The surface that this nanobody covered, on a bacterial glutaminyl-tRNA synthetase or possibly just one domain of it, was made of several strands, neighbouring loops and a short helix. Much of it was acidic, with small nonpolar residues and exposed backbone alongside. All structures and binding outcomes here were predicted by computation, with no measured affinities behind them.

Target sequence: MRVVEASCGQCRLGLPGKDCDLAVRFDGRAYFVDGTSIDAHGDAHAKNGFCNAIRRAEVRGQVVGQRFVATHFRLLPDSTAAGH

Starting nanobody: QVQLVESGGGLVQAGGSLRLSCAASGFTFPISYMAWYRQAPGKEREWVAAIDTDRGRTRYADSVKGRFTISRDNAKNTVYLQMNSLKPEDTAVYYCNVITIVSGDDLANYWGQGTQVTVSA

Co-folded model of the target and the binder:
């Protein structure tokens, strides 16, 4: 189990494509996540959503075929103070 | 108790088509994600296609985009991979991957035993 960066892979983490898919970044590499989706963890378009922010998540899983196959994914509370 | 049964593999000439099926049974938790991976001899297992259950979104590896179509029959808990315009480099064992939500943060990951696809020149 480890804490990693989580965000939109294409929008924020440097992964290829035009969509907005959940990804994690650790050890300088980003991987799209299987098993859960960007919409399962709140509104992606909110101020602290995955389209607009890099969040942190507690995860467990394996990298298989350059994807992170998750067995645990918990989005951690946003440590960045909201604009208010 | 949990079973994933792949079927539909076989030998086919280049340019031909196959349809793979993965029937999922024995699951007591909601399935959130279904995907196909493949592994050719001497290579790492690679992701091919996936379908999410929350929107029905499909995604494809660049190497198969436009040739393969993933689909799902929710009533049967079955995922399909329609493979058209097959090439010799598509030769591999194809594995079904299913992920369930056990609780809010915990996921269970299941793999089938694989079905062989062989594409001859």
């Amino acid at each position: 189990m480890r804490v990693v960066e989580a965000s939109c892979g294409q929008c924020r983490l440097g992964l290829p494509g035009k969509d907005c898919d959940l990804a994690v970044r650790f050890d300088g590499r980003a991987y799209f996540v299987d098993g859960t989706s960007i919409d399962a963890h709140g509104d992606a378009h909110a101020k602290n959503g995955f389209c607009n922010a890099i969040r942190r998540a507690e995860v467990r899983g394996q990298v298989v075929g350059q994807r992170f196959v998750a067995t645990h994914f918990r989005l951690l509370p946003d440590s960045t103070a909201a604009g208010h | 108790q949990v079973q994933l049964v792949e079927s539909g593999g076989g030998l086919v000439q280049a340019g031909g088509s196959l349809r793979l099926s993965c029937a999922a049974s024995g699951f007591t938790f909601p399935i959130s994600y279904m995907a196909w991976y493949r592994q050719a001899p001497g290579k790492e297992r690679e992701w091919v296609a996936a379908i999410d259950t929350d929107r029905g979104r499909t995604r494809y590896a660049d190497s198969v985009k436009g040739r393969f179509t993933i689909s799902r029959d929710n009533a049967k808990n079955t995922v399909y991979l329609q493979m058209n315009s097959l090439k010799p480099e598509d030769t591999a064992v194809y594995y079904c991957n299913v992920i369930t939500i056990v609780s809010g943060d915990d996921l269970a990951n299941y793999w089938g035993q694989g079905t062989q696809v062989t594409v001859s020149a």

Numbering runs sequentially along each chain, without an antibody scheme. At the start, the binder's CDR1 met target D34 and G35, its CDR2 faced target D19, D21 and D39, and its CDR3 ran along the target strand from A70 to R74. Each mutant was made from the incumbent, the best design so far, and compared with it. All changes were in the binder.

The first mutant, S32P + R55G, was expected to hurt binding. S32 had hydrogen-bonded to the backbone of target G35, and R55 had formed a salt bridge with target D39. Neither proline nor glycine offers those side-chain interactions, but the mutant could not be placed reliably, so the cause stayed uncertain.

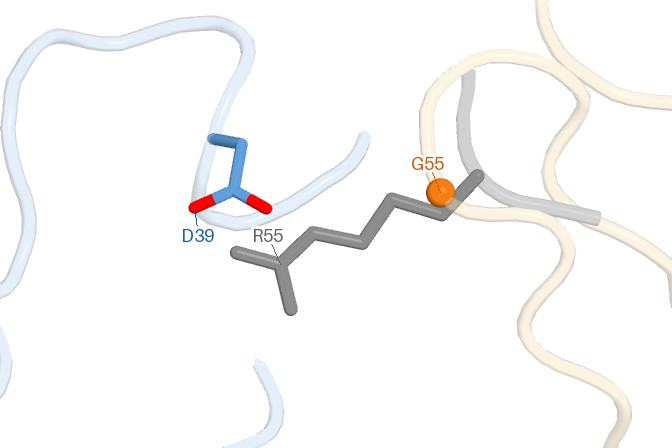
R55G beside target D39, with the old side chain gray, the new one orange and target residues blue. Dashes in these pictures mark polar contacts in a single prediction; the text goes by what most predictions agree on, which may be fewer bonds.

S32G + D105V + L107N was also expected to hurt. Besides removing the serine hydroxyl, it altered both CDR3 residues that paired backbones with target T71 and F73. A polar asparagine may have suited leucine's snug site poorly, though without a trustworthy model no single change could be blamed.

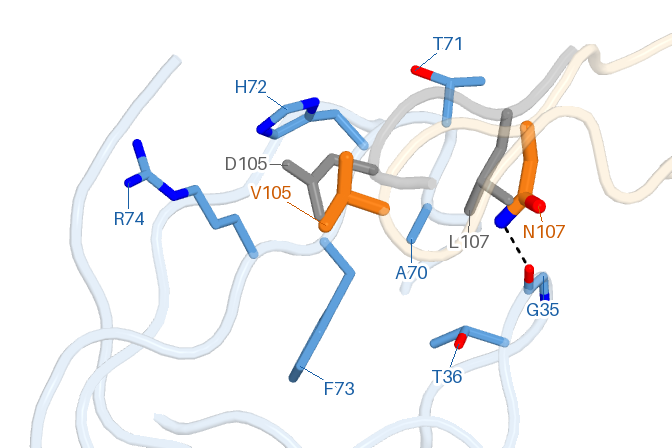
L107N and D105V near target G35, T71, F73 and R74.

D105Y was expected to make little difference. Tyrosine, like aspartate, lay against target F73 and R74 and kept the backbone hydrogen bond to F73. A bond between backbones needs no particular side chain, which may explain the tolerance.

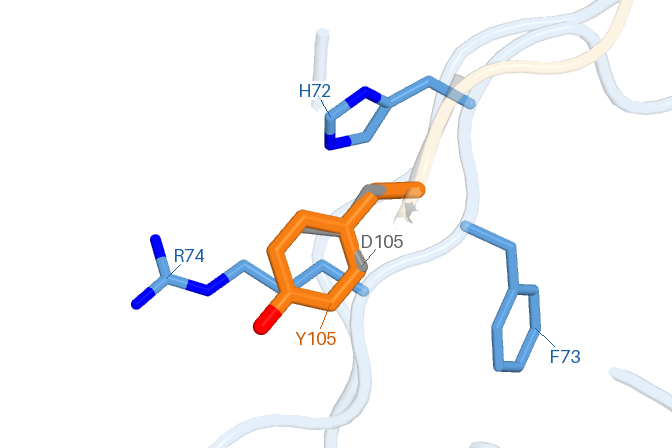
D105Y beside target H72, F73 and R74.

N97E, in CDR3, was expected to help, and it became the incumbent. Asparagine had made no lasting contact, whereas glutamate came close to target D34. Like charges normally repel, so the contacts did not explain the gain.

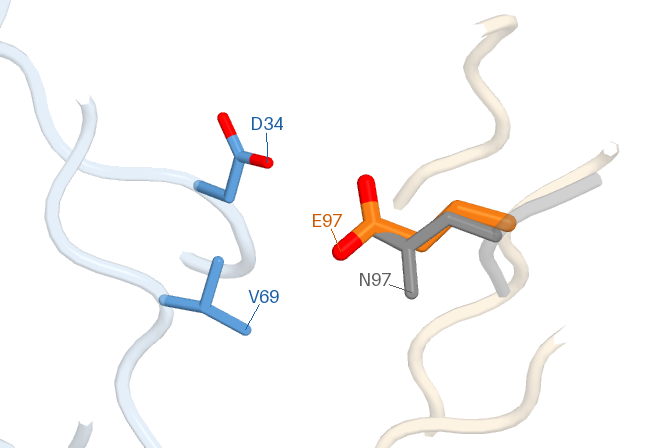
N97E near target D34 and V69.

Y33F + D105H was expected to help further, and both changes were carried forward. Phenylalanine gave up tyrosine's hydrogen bond to target D34 but still rested on D34 and G35, suggesting that the hydroxyl was dispensable. Histidine kept aspartate's contacts with target F73 and R74. Neither change was tested alone, so the credit was shared.

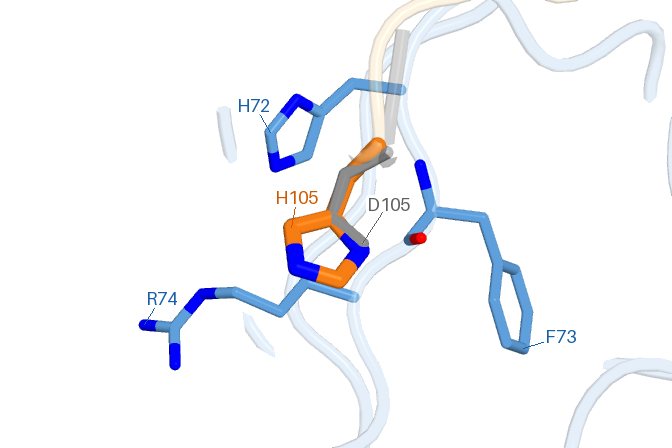
D105H beside target H72, F73 and R74.

F33Y + R57D was expected to hurt severely. It restored the tyrosine and put an acid in CDR2, where the incumbent's R57 brushed target C20, I38 and D39. Repulsion from that acidic region was plausible, but no dependable binding arrangement emerged to support the idea.

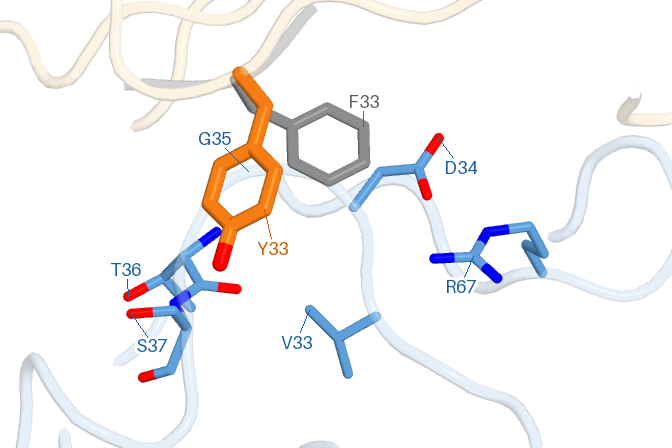
F33Y, laid onto the earlier design's pose, near target D34, G35 and R67.

For I99Y + H105Q + N109F, the expectation was that binding would be hurt. Tyrosine extended isoleucine's reach from target D34 and G35 to V69 and A70, hydrogen-bonding to the A70 backbone. Phenylalanine added target T71 to asparagine's contact with V69. Glutamine kept the backbone bond to target F73 but no longer nestled against that residue. A wider spread of contacts did not make a better design.

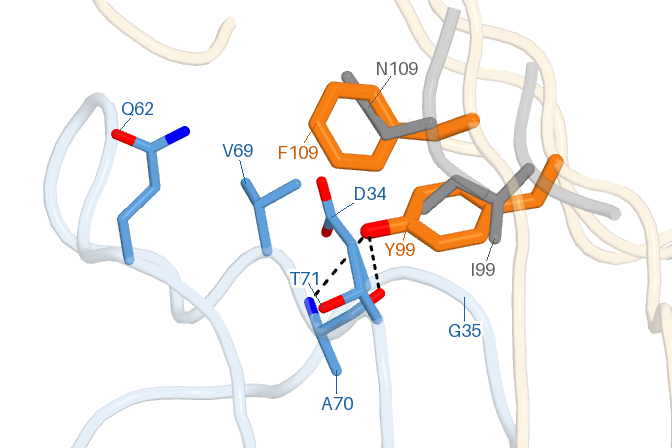
I99Y and N109F near target D34, G35, V69, A70 and T71.

L107F was expected to leave binding about the same. The ring lost leucine's contact with target A70 and reached T36, H72 and F73, while keeping G35 and the backbone bond to T71. The site apparently accepted a larger hydrophobic group without rewarding it.

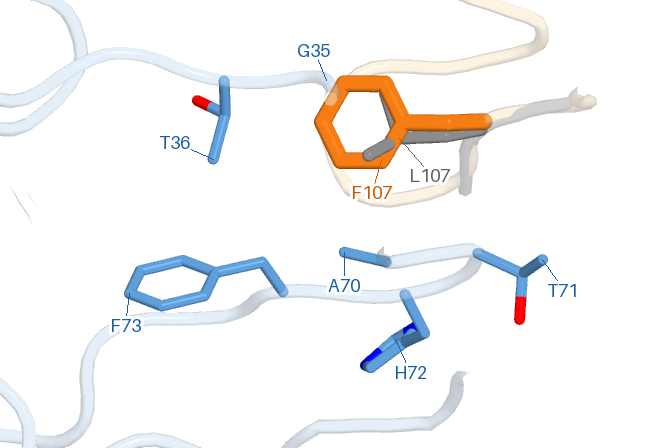
L107F among target G35, T36, A70, T71, H72 and F73.

F33L + L107R was expected to hurt a great deal. Leucine only grazed target D34, where phenylalanine had covered D34 and G35. Arginine hydrogen-bonded to the target's G35 backbone, but binder S32 lost its own bond there. Binder R59 also lost its salt bridge to target D19 and came near the like charge of target R67.

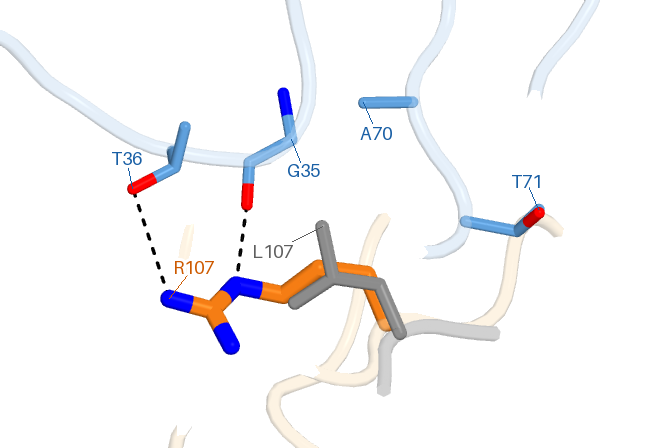
L107R near target G35, T36, A70 and T71.

Alone, F33L was still expected to hurt badly, so the arginine was not needed for a large loss. Leucine made only glancing contact with target D34 and G35, and the bridge from binder R59 to target D19 vanished again. Hydrophobicity was evidently insufficient, perhaps because a flat ring fits over a glycine better than a branched chain does.

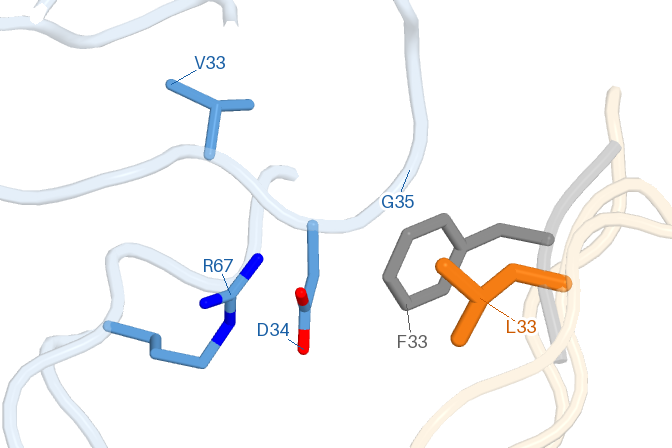
F33L near target V33, D34, G35 and R67.

F33S + D52Q was expected to hurt. Serine made no persistent contact where the ring had been, and glutamine, like aspartate, only skimmed target S37. Binder R57 gained a hydrogen bond to the backbone of target C20, which seemingly could not compensate.

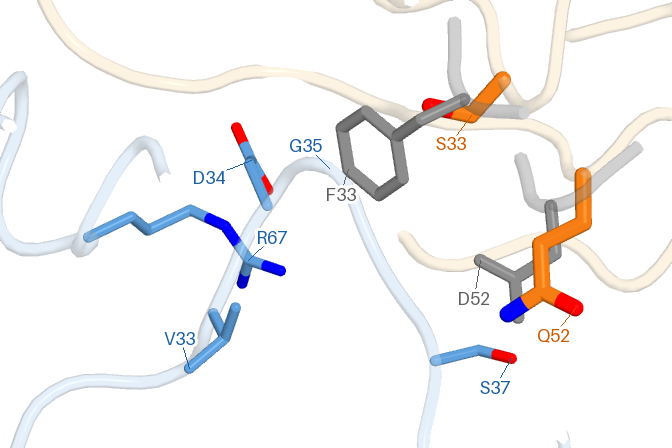
F33S and D52Q near target D34, G35 and S37.

F33H + I99S + D106G was likewise expected to hurt. Histidine's ring stayed against target D34 and G35, but serine kept only G35 of isoleucine's partners. Glycine forfeited aspartate's salt bridge to target R60 and hydrogen bond to H72. Binder N109 gained a bond to the target's A70 backbone, while binder R59 let go of target D19. Any of these losses might have contributed.

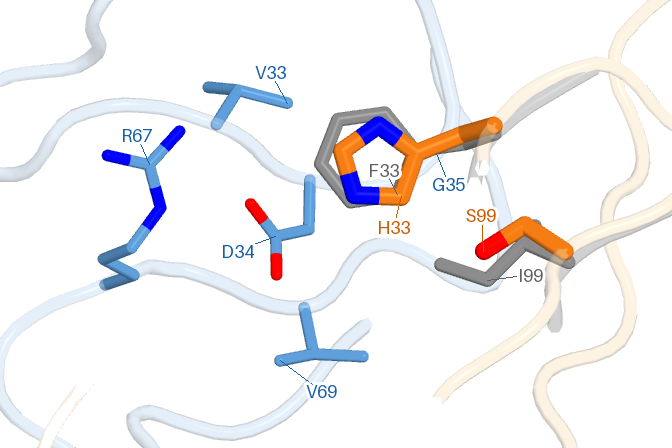
F33H and I99S near target D34, G35 and V69.

With F33K + I99T, binding was expected to be hurt heavily. Lysine replaced the ring's contacts with a salt bridge to target D34 and a hydrogen bond to the T36 backbone, and threonine retained only target G35. Charge pairing seemed a poor substitute for nonpolar cover here, possibly because charged groups are costly to strip of water.

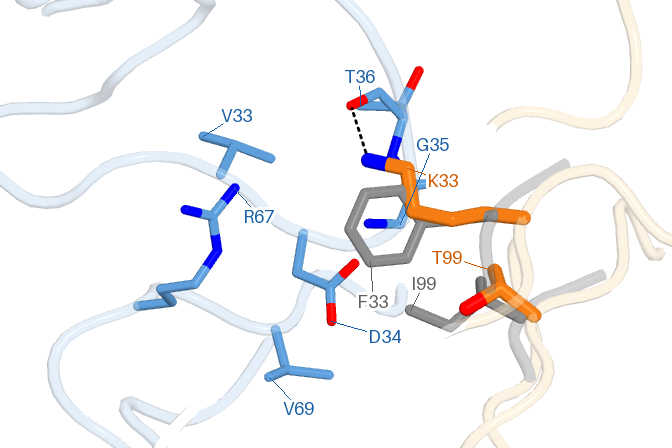
F33K and I99T near target D34, G35 and T36.

F33A + L107F was expected to hurt greatly. Alanine made no sustained contact, while the new phenylalanine touched target G35, T36 and T71 and preserved the backbone bond. Since L107F alone had been neutral, the missing ring at binder position 33 was the likelier cause.

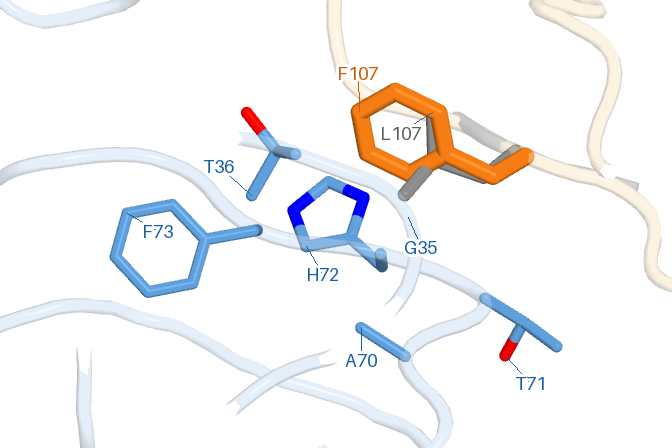
L107F near target G35, T36 and T71.

S32A + E97N + H105G was also expected to hurt sharply. It removed the hydroxyl that bonded to target G35, undid the favorable glutamate beside target D34, and deleted the side chain lying on target F73 and R74. The complex could not be modelled with confidence, leaving their separate effects unknown.

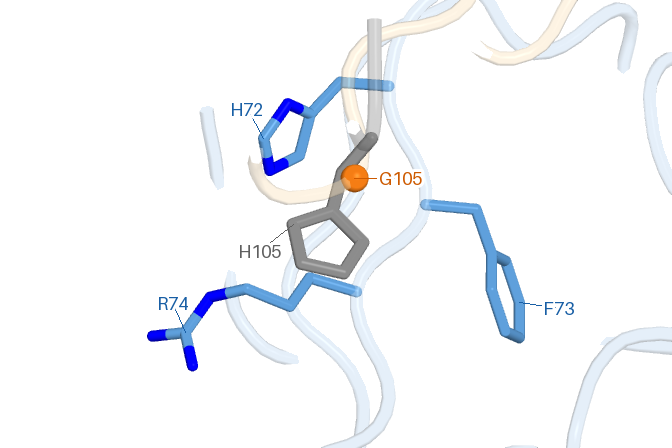
H105G beside target H72, F73 and R74.

P30R + R55K + N109P was expected to help, and it became the incumbent. Neither residue at CDR1 position 30 held a contact, and lysine merely grazed target D39, where arginine had made a salt bridge. Proline touched target T71 as well as V69 and may have stiffened CDR3, but its contribution was not isolated.

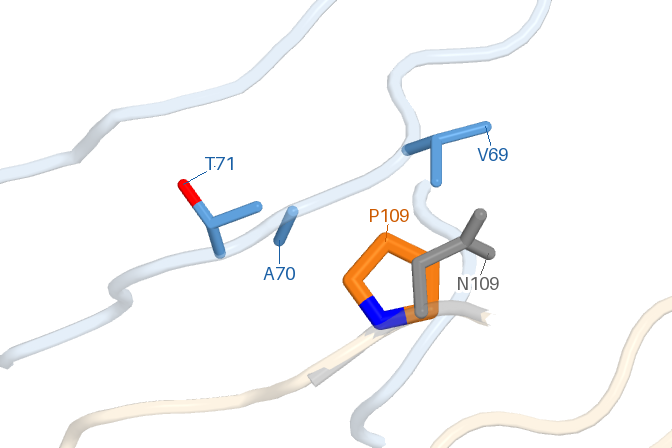
N109P beside target V69, A70 and T71.

D106K was expected to hurt. Aspartate had formed a salt bridge with target R60 and a hydrogen bond with H72, whereas lysine only brushed T71. Binder H105 gained contacts with target H72 and F73, and binder E97 loosened against target D34. The charge reversal probably spoiled a useful pairing with R60.

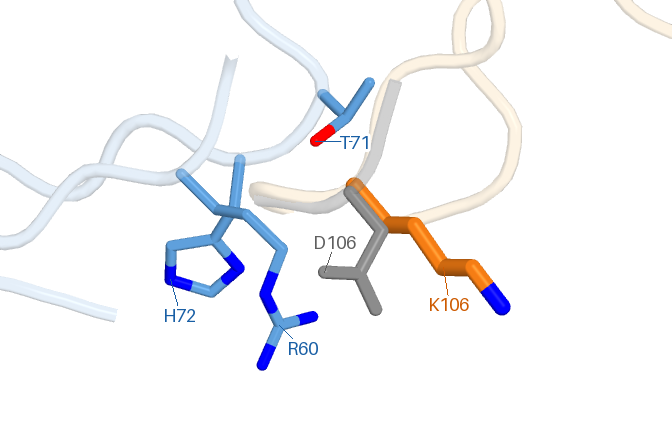
D106K near target R60, T71 and H72.

The best design overall therefore carried P30R + Y33F + R55K + N97E + D105H + N109P. It had a confidently modelled interface and was predicted to bind far better than the starting nanobody.

Final nanobody: QVQLVESGGGLVQAGGSLRLSCAASGFTFRISFMAWYRQAPGKEREWVAAIDTDKGRTRYADSVKGRFTISRDNAKNTVYLQMNSLKPEDTAVYYCEVITIVSGHDLAPYWGQGTQVTVSA

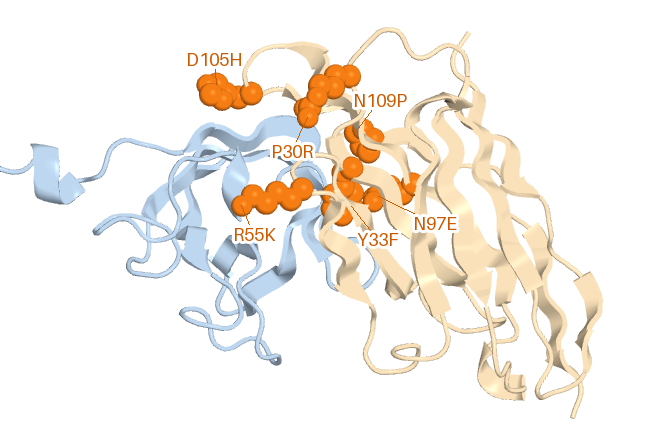
The final complex, with the target pale blue, the binder pale orange and side chains that differ from the start as orange spheres.

The predictions favored a binder that covered target D34 and G35 with an aromatic ring at position 33, phenylalanine in the best design, and with I99 beside it. E97 was favored for unclear reasons. Along the target strand, they favored CDR3 backbone pairing with T71 and F73, a large hydrophobic residue at 107 and an acid at 106 facing target R60. Position 105 accepted aspartate, tyrosine or histidine, and proline suited 109 as part of a combined change.

The best design also kept R57 and R59 against the target's acidic D19, D21 and D39, S32 bonded to target G35, and framework Y37, W47 and W111 against target V64 and R67, though none of these was tested singly. The clearest things to avoid were leucine at 33 and lysine at 106. Mutants with other nonaromatic residues at 33, a replacement for S32 or I99, or an acid at 57 were also predicted to bind less well, always in company with other changes.